The target is a DUF2007 domain-containing protein from unclassified Bacteroidota, and the sequence shown may be a single domain of it.

Target sequence: MEHNWTKVFTTTNPIEAEIILSMLHEHDIEAVEMNKRDSSYLAFGTVEVYCPAEKAITALHLINNNDLI

The binder is a 125-residue nanobody (VHH), numbered sequentially along its chain rather than by an antibody scheme.

Starting design: DVQLVESGGGLVNPGGSLRLSCAASGRTFSDYAMGWFRQAPGKEREFVVAIISNGNTFDAVSLEGRFTISRDNAKNTVYLQINSLRPEDTAVYYCASIDDSYSRHPFPPELYDYWGQGTLVTVSS

Predicted starting complex, target first:
């Protein structure tokens, strides 16, 4: 099933995810932040950042050229 | 067909906790992704938390980890544990399932094939 949202960033550091989220919002890109957790063994989680698929290339460009992380 | 029945809603004090249940009939949970959504008066349905077939869970960071999903495959039941309840958590809470059980981004409500009737949670102000 296709969605109109795409994962553009994943990290184990929640601070990095918040920085990326804030940067995307400053550039008027909608983004949401999700915890992804493994409940079948010792808890190990990542934070994933998603944006609309139509903005994903722009978001990835901003993320790849960001000097905050 | 899958039928979902939520229970456990009610009136609670701020700071309290509540556990909601969602009993499923039909196929086993090992084949489904299951999620919880909520809808406050005048607002759109909002993603809360989901569990996918491999046992991984997703929760919205904005909800500050206060909502935890768990699954009991033997009872075909998922639970929503809600902690540190706030007045803004007042909403109808819905259980939902995705027919296709593979790992996905389970937060859009449009992905969900089956929905329960909802259970009302009211947090006194």
């Amino acid at each position: 099933m296709e969605h109109n949202w795409t994962k553009v960033f994943t990290t184990t550091n929640p601070i990095e995810a918040e920085i990326i989220l804030s940067m995307l919002h400053e550039h008027d890109i909608e983004a949401v932040e999700m915890n992804k957790r493994d409940s079948s063994y010792l808890a190990f989680g990542t934070v994933e950042v998603y944006c609309p698929a139509e903005k994903a290339i722009t978001a990835l460009h901003l993320i790849n050229n960001n000097d905050l992380i | 067909d899958v039928q979902l029945v939520e229970s456990g809603g009610g009136l609670v004090n701020p700071g309290g906790s509540l556990r909601l249940s969602c009993a499923a009939s039909g196929r086993t949970f090992s084949d489904y992704a299951m999620g919880w959504f909520r809808q406050a008066p005048g607002k759109e349905r909002e993603f809360v938390v989901a569990i996918i077939s491999n046992g991984n869970t997703f929760d919205a960071v904005s909800l500050e980890g206060r909502f935890t999903i768990s699954r009991d495959n033997a009872k075909n039941t998922v639970y929503l544990q809600i902690n540190s309840l706030r007045p803004e958590d007042t909403a109808v809470y819905y259980c939902a399932s995705i027919d296709d059980s593979y790992s996905r981004h389970p937060f859009p409500p449009e992905l969900y094939d089956y929905w329960g009737q909802g259970t009302l949670v009211t947090v006194s102000s």

All structures are models, and the effects on binding are computed estimates that no experiment has tested.

The starting design lies along the edge of a target strand. Binder T57 and D59 in CDR2, and V61 in the framework, form backbone hydrogen bonds with target R37, N35 and E33, respectively. D59 also hydrogen bonds to N35 and makes a salt bridge with R37, while binder F58 rests against target K36 and framework F47 against target M34. From CDR3, F107 covers a hydrophobic patch of target W5, V32, M34 and Y50, and H105 also meets Y50.

Each candidate is built from and compared with the template, the best design so far. Edits always refer to binder residues.

## Candidate 1

G55L and D59G, both in CDR2, together give a large predicted loss. No reliable pose emerges, so the new contacts are unknown. In the template, G55 only grazes target S39, whereas D59 engages target N35 and R37. Glycine cannot supply that salt bridge, a plausible cause, although the bulkier L55 may contribute.

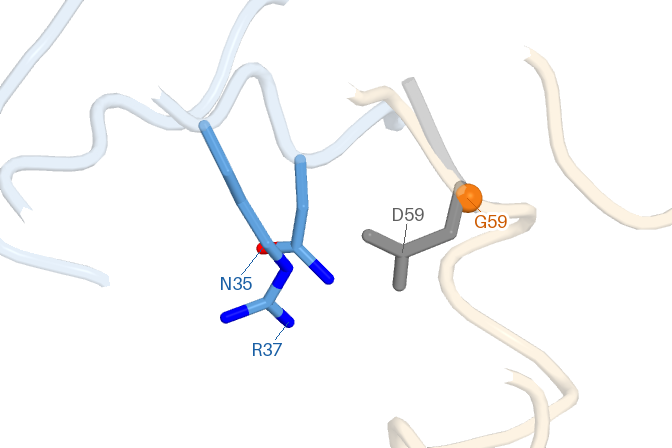
D59G near target N35 and R37, with the variant laid onto the template's pose, the old side chain in gray, the new in orange and target residues in blue. Only one of the repeated predictions is pictured each time, with dashes for its possible hydrogen bonds; a bond that most other predictions lack is treated as absent in the text.

## Candidate 2

L111N leaves predicted binding essentially unchanged. Neither the hydrophobic leucine nor the polar asparagine keeps steady contact with the target from this CDR3 position. The starting design remains the template.

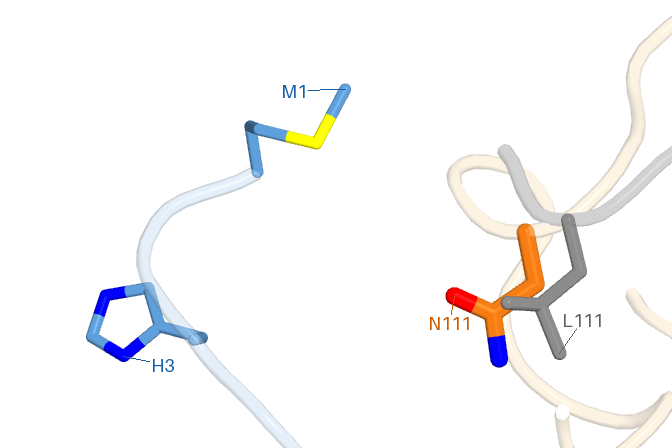
L111N with target M1 and H3.

## Candidate 3

T57L is expected to enhance affinity. Leucine keeps the backbone hydrogen bond to target R37 and adds packing against S39, in the loop after the strand. Nearby, binder G55 gains a backbone hydrogen bond with S39, and binder N56 settles against target K36. The longer nonpolar side chain probably helps seat CDR2 against this loop, extending the backbone pairing. T57L enters the template.

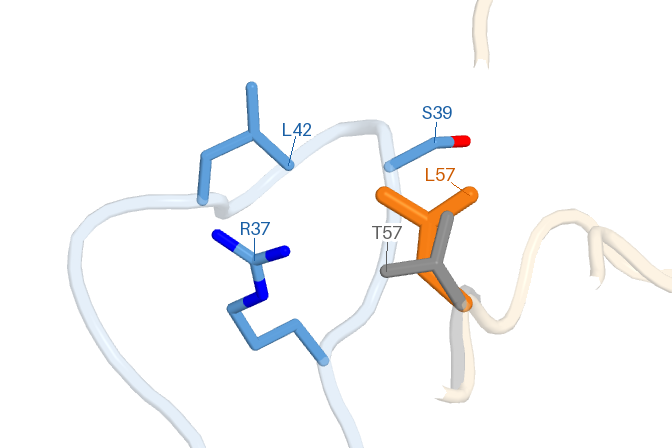
T57L with target R37, S39 and L42.

## Candidate 4

The pair I51F and L111N underperforms in silico. Neither position, in CDR2 and CDR3 respectively, holds a steady target contact before or after, but binder V61 loses its packing against target N35. Any effect is presumably indirect and cannot be assigned to either edit.

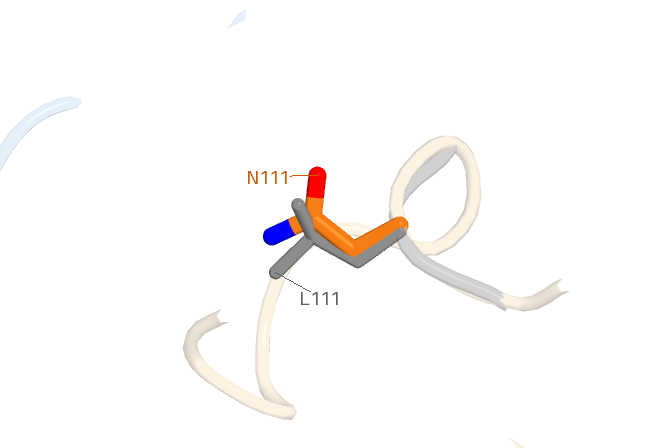
L111N, with the template laid onto the new pose and no target residue near enough to draw.

## Candidate 5

With N56R, the binder is predicted to bind worse. Arginine lies against target K36, as asparagine does, but brings a positive charge close to that of the lysine. Repulsion is the likely explanation, and the template keeps its neutral N56.

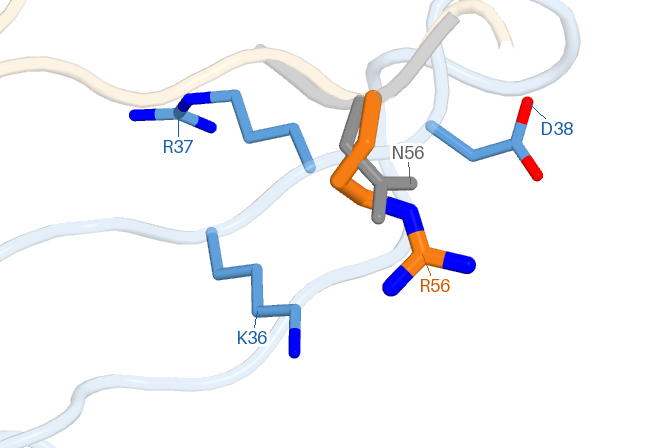
N56R with target K36, R37 and D38.

## Candidate 6

L111N alone, now on the template carrying L57, yields a predicted loss. Position 111 still has no lasting contact with the target, yet packing disappears elsewhere, between binder N56 and target K36 and between binder V61 and target N35. The contacts do not reveal how the edit would cause this, or why the outcome differs from candidate 2.

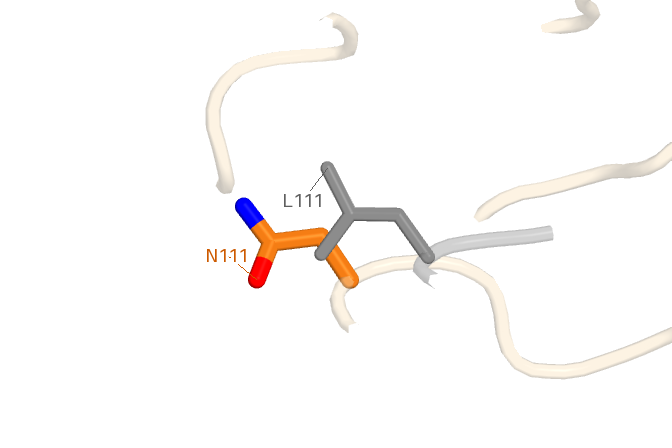
L111N, with no target residue near enough to draw.

## Candidate 7

D59N is expected to reduce affinity sharply, and the complex cannot be modeled with confidence. Asparagine has nearly the size and shape of aspartate and can still form hydrogen bonds, but it lacks the negative charge. This single edit therefore suggests that the salt bridge with target R37 is central to holding the binder in place.

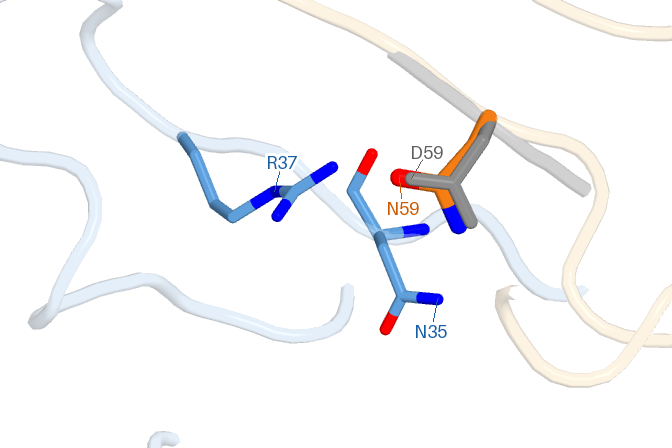
D59N near target N35 and R37, with the variant laid onto the template's pose.

## Candidate 8

Combining H105V with L111N in CDR3 produces a predicted gain. In the template, H105 touches target W5 and Y50 and hydrogen bonds to the W5 backbone. Valine gives up that bond but still meets both aromatic residues, which may suit a compact nonpolar neighbor. Binder V61 loses its backbone bond with target E33, and position 111 remains out of steady contact.

H105V is the likelier source, since L111N alone brings no predicted benefit on earlier templates, but it is not tested separately. Both edits are carried forward.

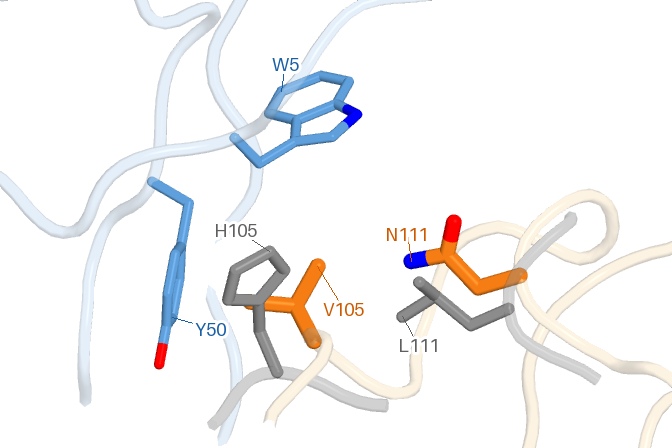
H105V and L111N, with target W5 and Y50.

## Candidate 9

G55T with D59E underperforms by a wide margin in silico. T55 preserves the backbone hydrogen bonds to target S39, and E59 preserves the interactions with target N35 and the salt bridge with R37. The contacts thus leave the result unexplained. The longer glutamate may fit less well, or threonine may strain a backbone shape that glycine adopts easily.

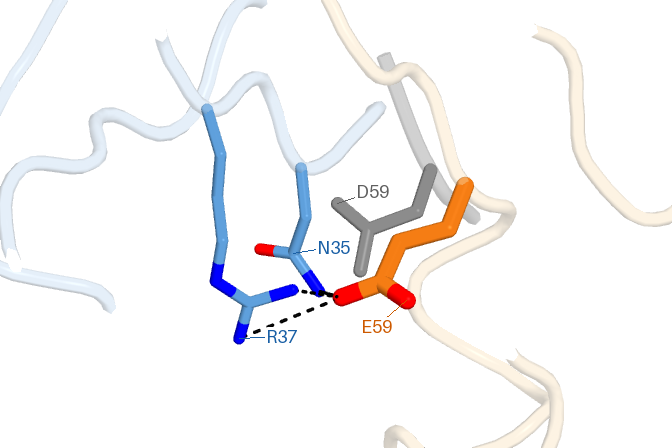
D59E with target N35 and R37.

## Candidate 10

A large predicted loss follows from L57R and F107I. R57 retains the backbone bond to target R37 but loses the packing that leucine makes in this template against target S39 and L42. Binder G55 no longer bonds to S39, and binder N56 trades its contact with target K36 for a hydrogen bond to the S39 backbone.

In CDR3, I107 reaches target V32, M34 and Y50 but not W5, which binder P108 now touches. Both ends of the interface change, so either edit could be responsible.

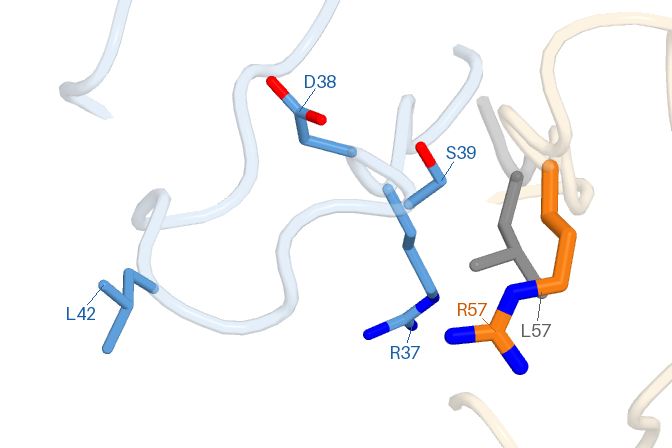
L57R with target R37, D38, S39 and L42.

## Candidate 11

The candidate carrying N56F and F107L is predicted to bind worse. F56 extends the contact with target K36 to R37 and D38, and binder V61 regains its backbone bond with target E33. However, L107 misses target Y50, and binder V105 parts from target W5. Thinner coverage of the aromatic patch may outweigh the added contacts, or a phenyl ring may be poorly suited to the charged residues around position 56.

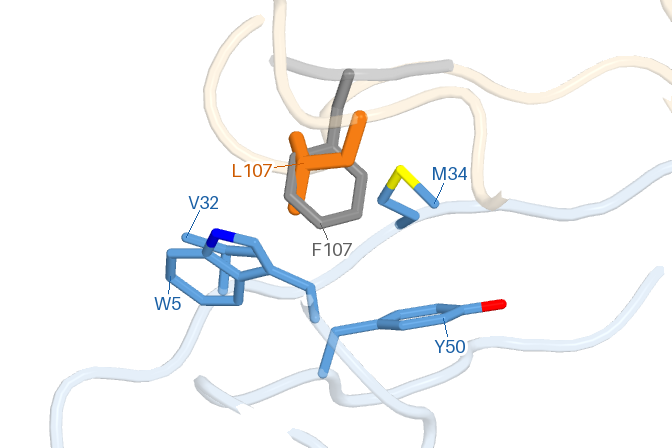
F107L with target W5, V32, M34 and Y50.

## Candidate 12

D59P and F107L are expected to reduce affinity severely. The model gives no dependable placement for the binder. Proline lacks both the carboxylate that pairs with target R37 and the backbone NH used in strand pairing, while leucine offers the hydrophobic patch less surface than phenylalanine. The milder outcome of candidate 11, which shares F107L, points toward D59P without isolating it.

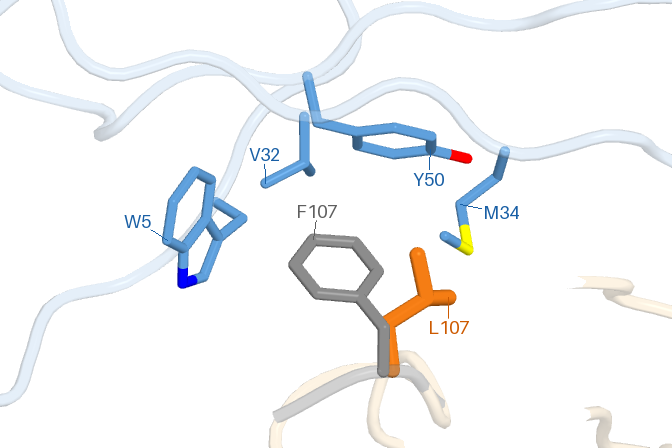
F107L near target W5, V32, M34 and Y50, with the variant laid onto the template's pose.

## Candidate 13

For G55D with D59F, the result is a large predicted loss. Again the binder finds no well-defined pose. Phenylalanine cannot replace the side-chain interactions of D59 with target N35 and R37. An aspartate at position 55, where glycine bonds to target S39, does not appear to compensate and may carry its own cost.

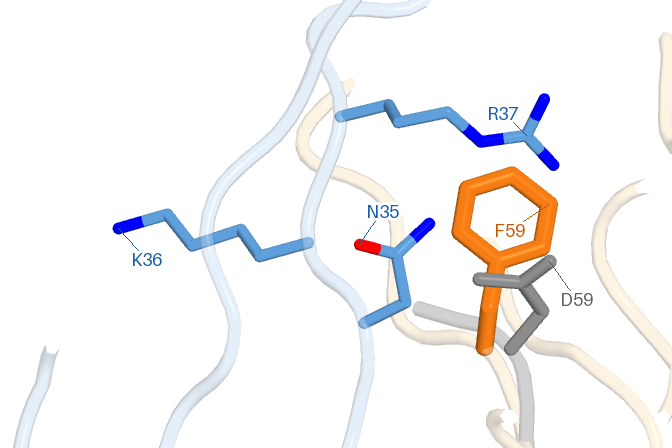
D59F near target N35, K36 and R37, with the variant laid onto the template's pose.

## Candidate 14

On its own, I51F underperforms the template in silico. I51 only brushes target S39, and F51 has no steady target contact. The main changes lie elsewhere: binder F107 loses target W5 and V32, while binder P108 picks up W5 and binder V61 recovers its backbone bond with target E33. The larger ring may disturb the nanobody's own packing and so alter how its loops meet the target.

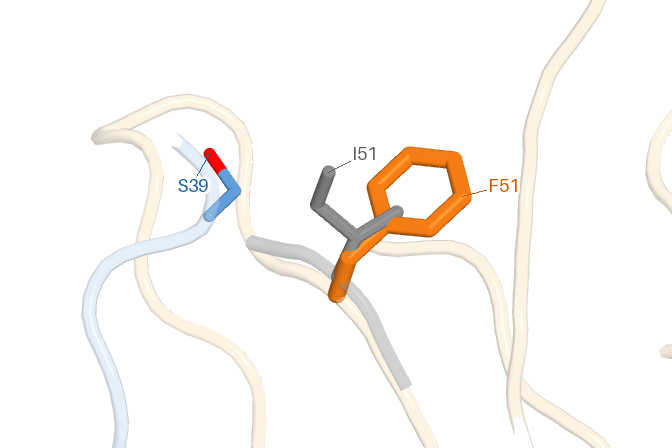
I51F with target S39.

## Candidate 15

I51N is also predicted to bind worse. Asparagine, like isoleucine, makes only glancing contact with target S39, so the interface offers no direct explanation. With both a larger and a more polar replacement disfavored, I51 may serve to support CDR2 from within the binder.

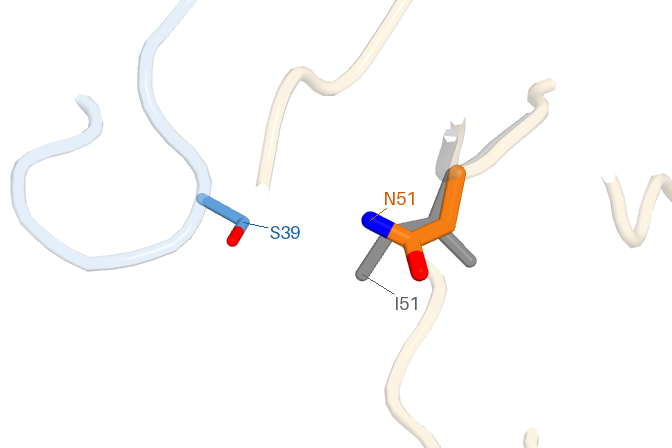
I51N with target S39.

## Candidate 16

L57Q and D59T bring a steep predicted loss. The pose shifts, although both positions keep their backbone bonds, to target R37 and N35 respectively. Q57 loses the packing against target S39 and L42, and T59 loses the salt bridge and the other contacts with N35. Binder G55 also releases S39, and binder V61 leaves N35. Backbone pairing alone seems insufficient to maintain the template's fit.

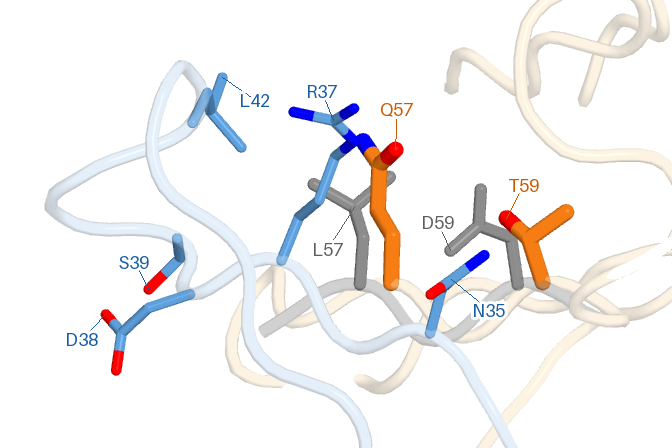
L57Q and D59T with target N35, R37, D38, S39 and L42.

## Candidate 17

With L57D and D59N, the design is predicted to bind far worse. The binder slips along the target strand, so that D57 pairs with target N35 instead of R37, and N59 with target E33 instead of N35. The salt bridge and the leucine's loop contacts vanish, as does the packing of binder V105 against target W5 and Y50.

New contacts, from binder F58 to target M34 and binder E110 to target H3, do not make up the difference. That the aspartate again sits opposite N35 suggests it helps set the strand register.

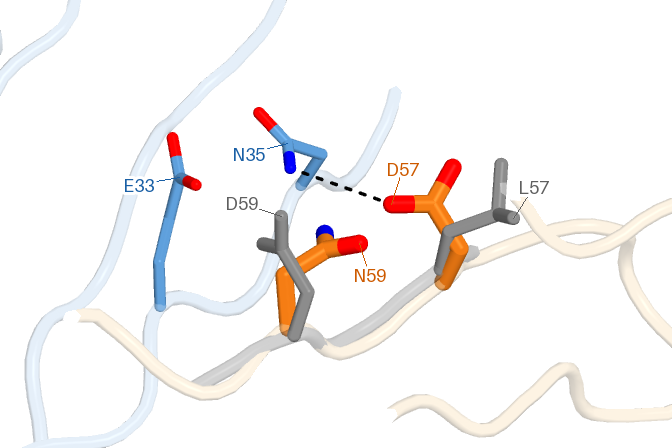
L57D and D59N with target E33 and N35, the template laid onto the new pose.

## Candidate 18

I52L in CDR2 and R104I in CDR3 together outperform the template in silico. Neither position contacts the target steadily before or after, so the interface does not account for the result. Altered loop packing or removal of a positive charge could contribute, but the edits are not separated. Both join the template.

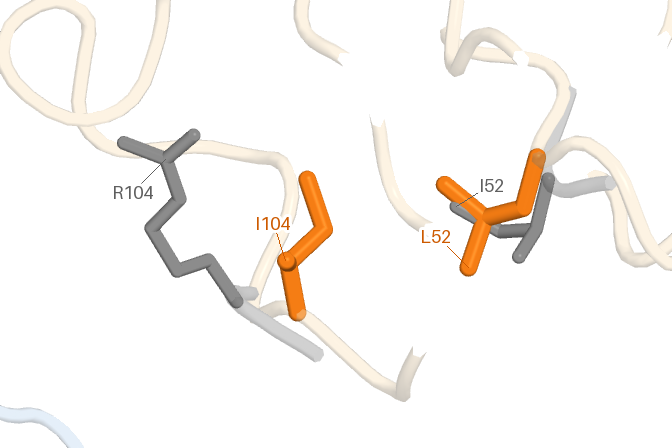
I52L and R104I, with no target residue near enough to draw.

## Candidate 19

D59S with P108G is expected to reduce affinity greatly. Short, neutral serine keeps only the backbone bond to target N35 and forfeits the salt bridge with R37. Replacing P108 removes a faint contact with target W5 and may loosen CDR3, where binder V105 loses target Y50. The outcome agrees with the other D59 edits, though P108G may share the responsibility.

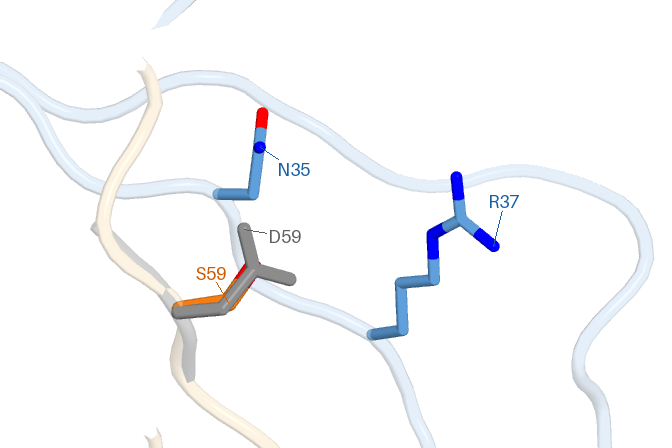
D59S with target N35 and R37.

## The final design

Candidate 18 is the best design overall. It carries I52L, T57L, R104I, H105V and L111N, which together give a large predicted gain over the start and a confidently modeled interface.

Final sequence: DVQLVESGGGLVNPGGSLRLSCAASGRTFSDYAMGWFRQAPGKEREFVVAILSNGNLFDAVSLEGRFTISRDNAKNTVYLQINSLRPEDTAVYYCASIDDSYSIVPFPPENYDYWGQGTLVTVSS

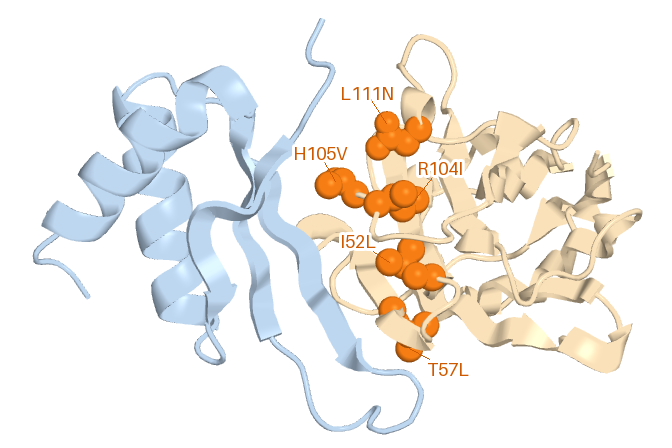
The whole final complex, with the target in pale blue, the binder in pale orange and the side chains that differ from the start as orange spheres.

The predictions favor a binder that pairs its backbone with target N35, R37 and S39 and places an aspartate at position 59, beside N35 and R37. Every candidate replacing D59 shows a large predicted loss, although only D59N is tested alone. They also favor leucine at 57 against the target loop, glycine at 55 and a neutral residue at 56 next to target K36.

On the hydrophobic side, the favored arrangement has aromatic F107 spanning target W5, V32, M34 and Y50, with compact, nonpolar V105 beside Y50. Binder F47, F58 and V61, never varied, complete the packing along the target strand.

The predictions argue against neutralizing position 59, putting a positive charge beside target K36, or replacing I51 with a bulkier or polar residue. Polar or charged residues at 57 and smaller aliphatic ones at 107 also fare poorly in silico, though only in combination with other edits.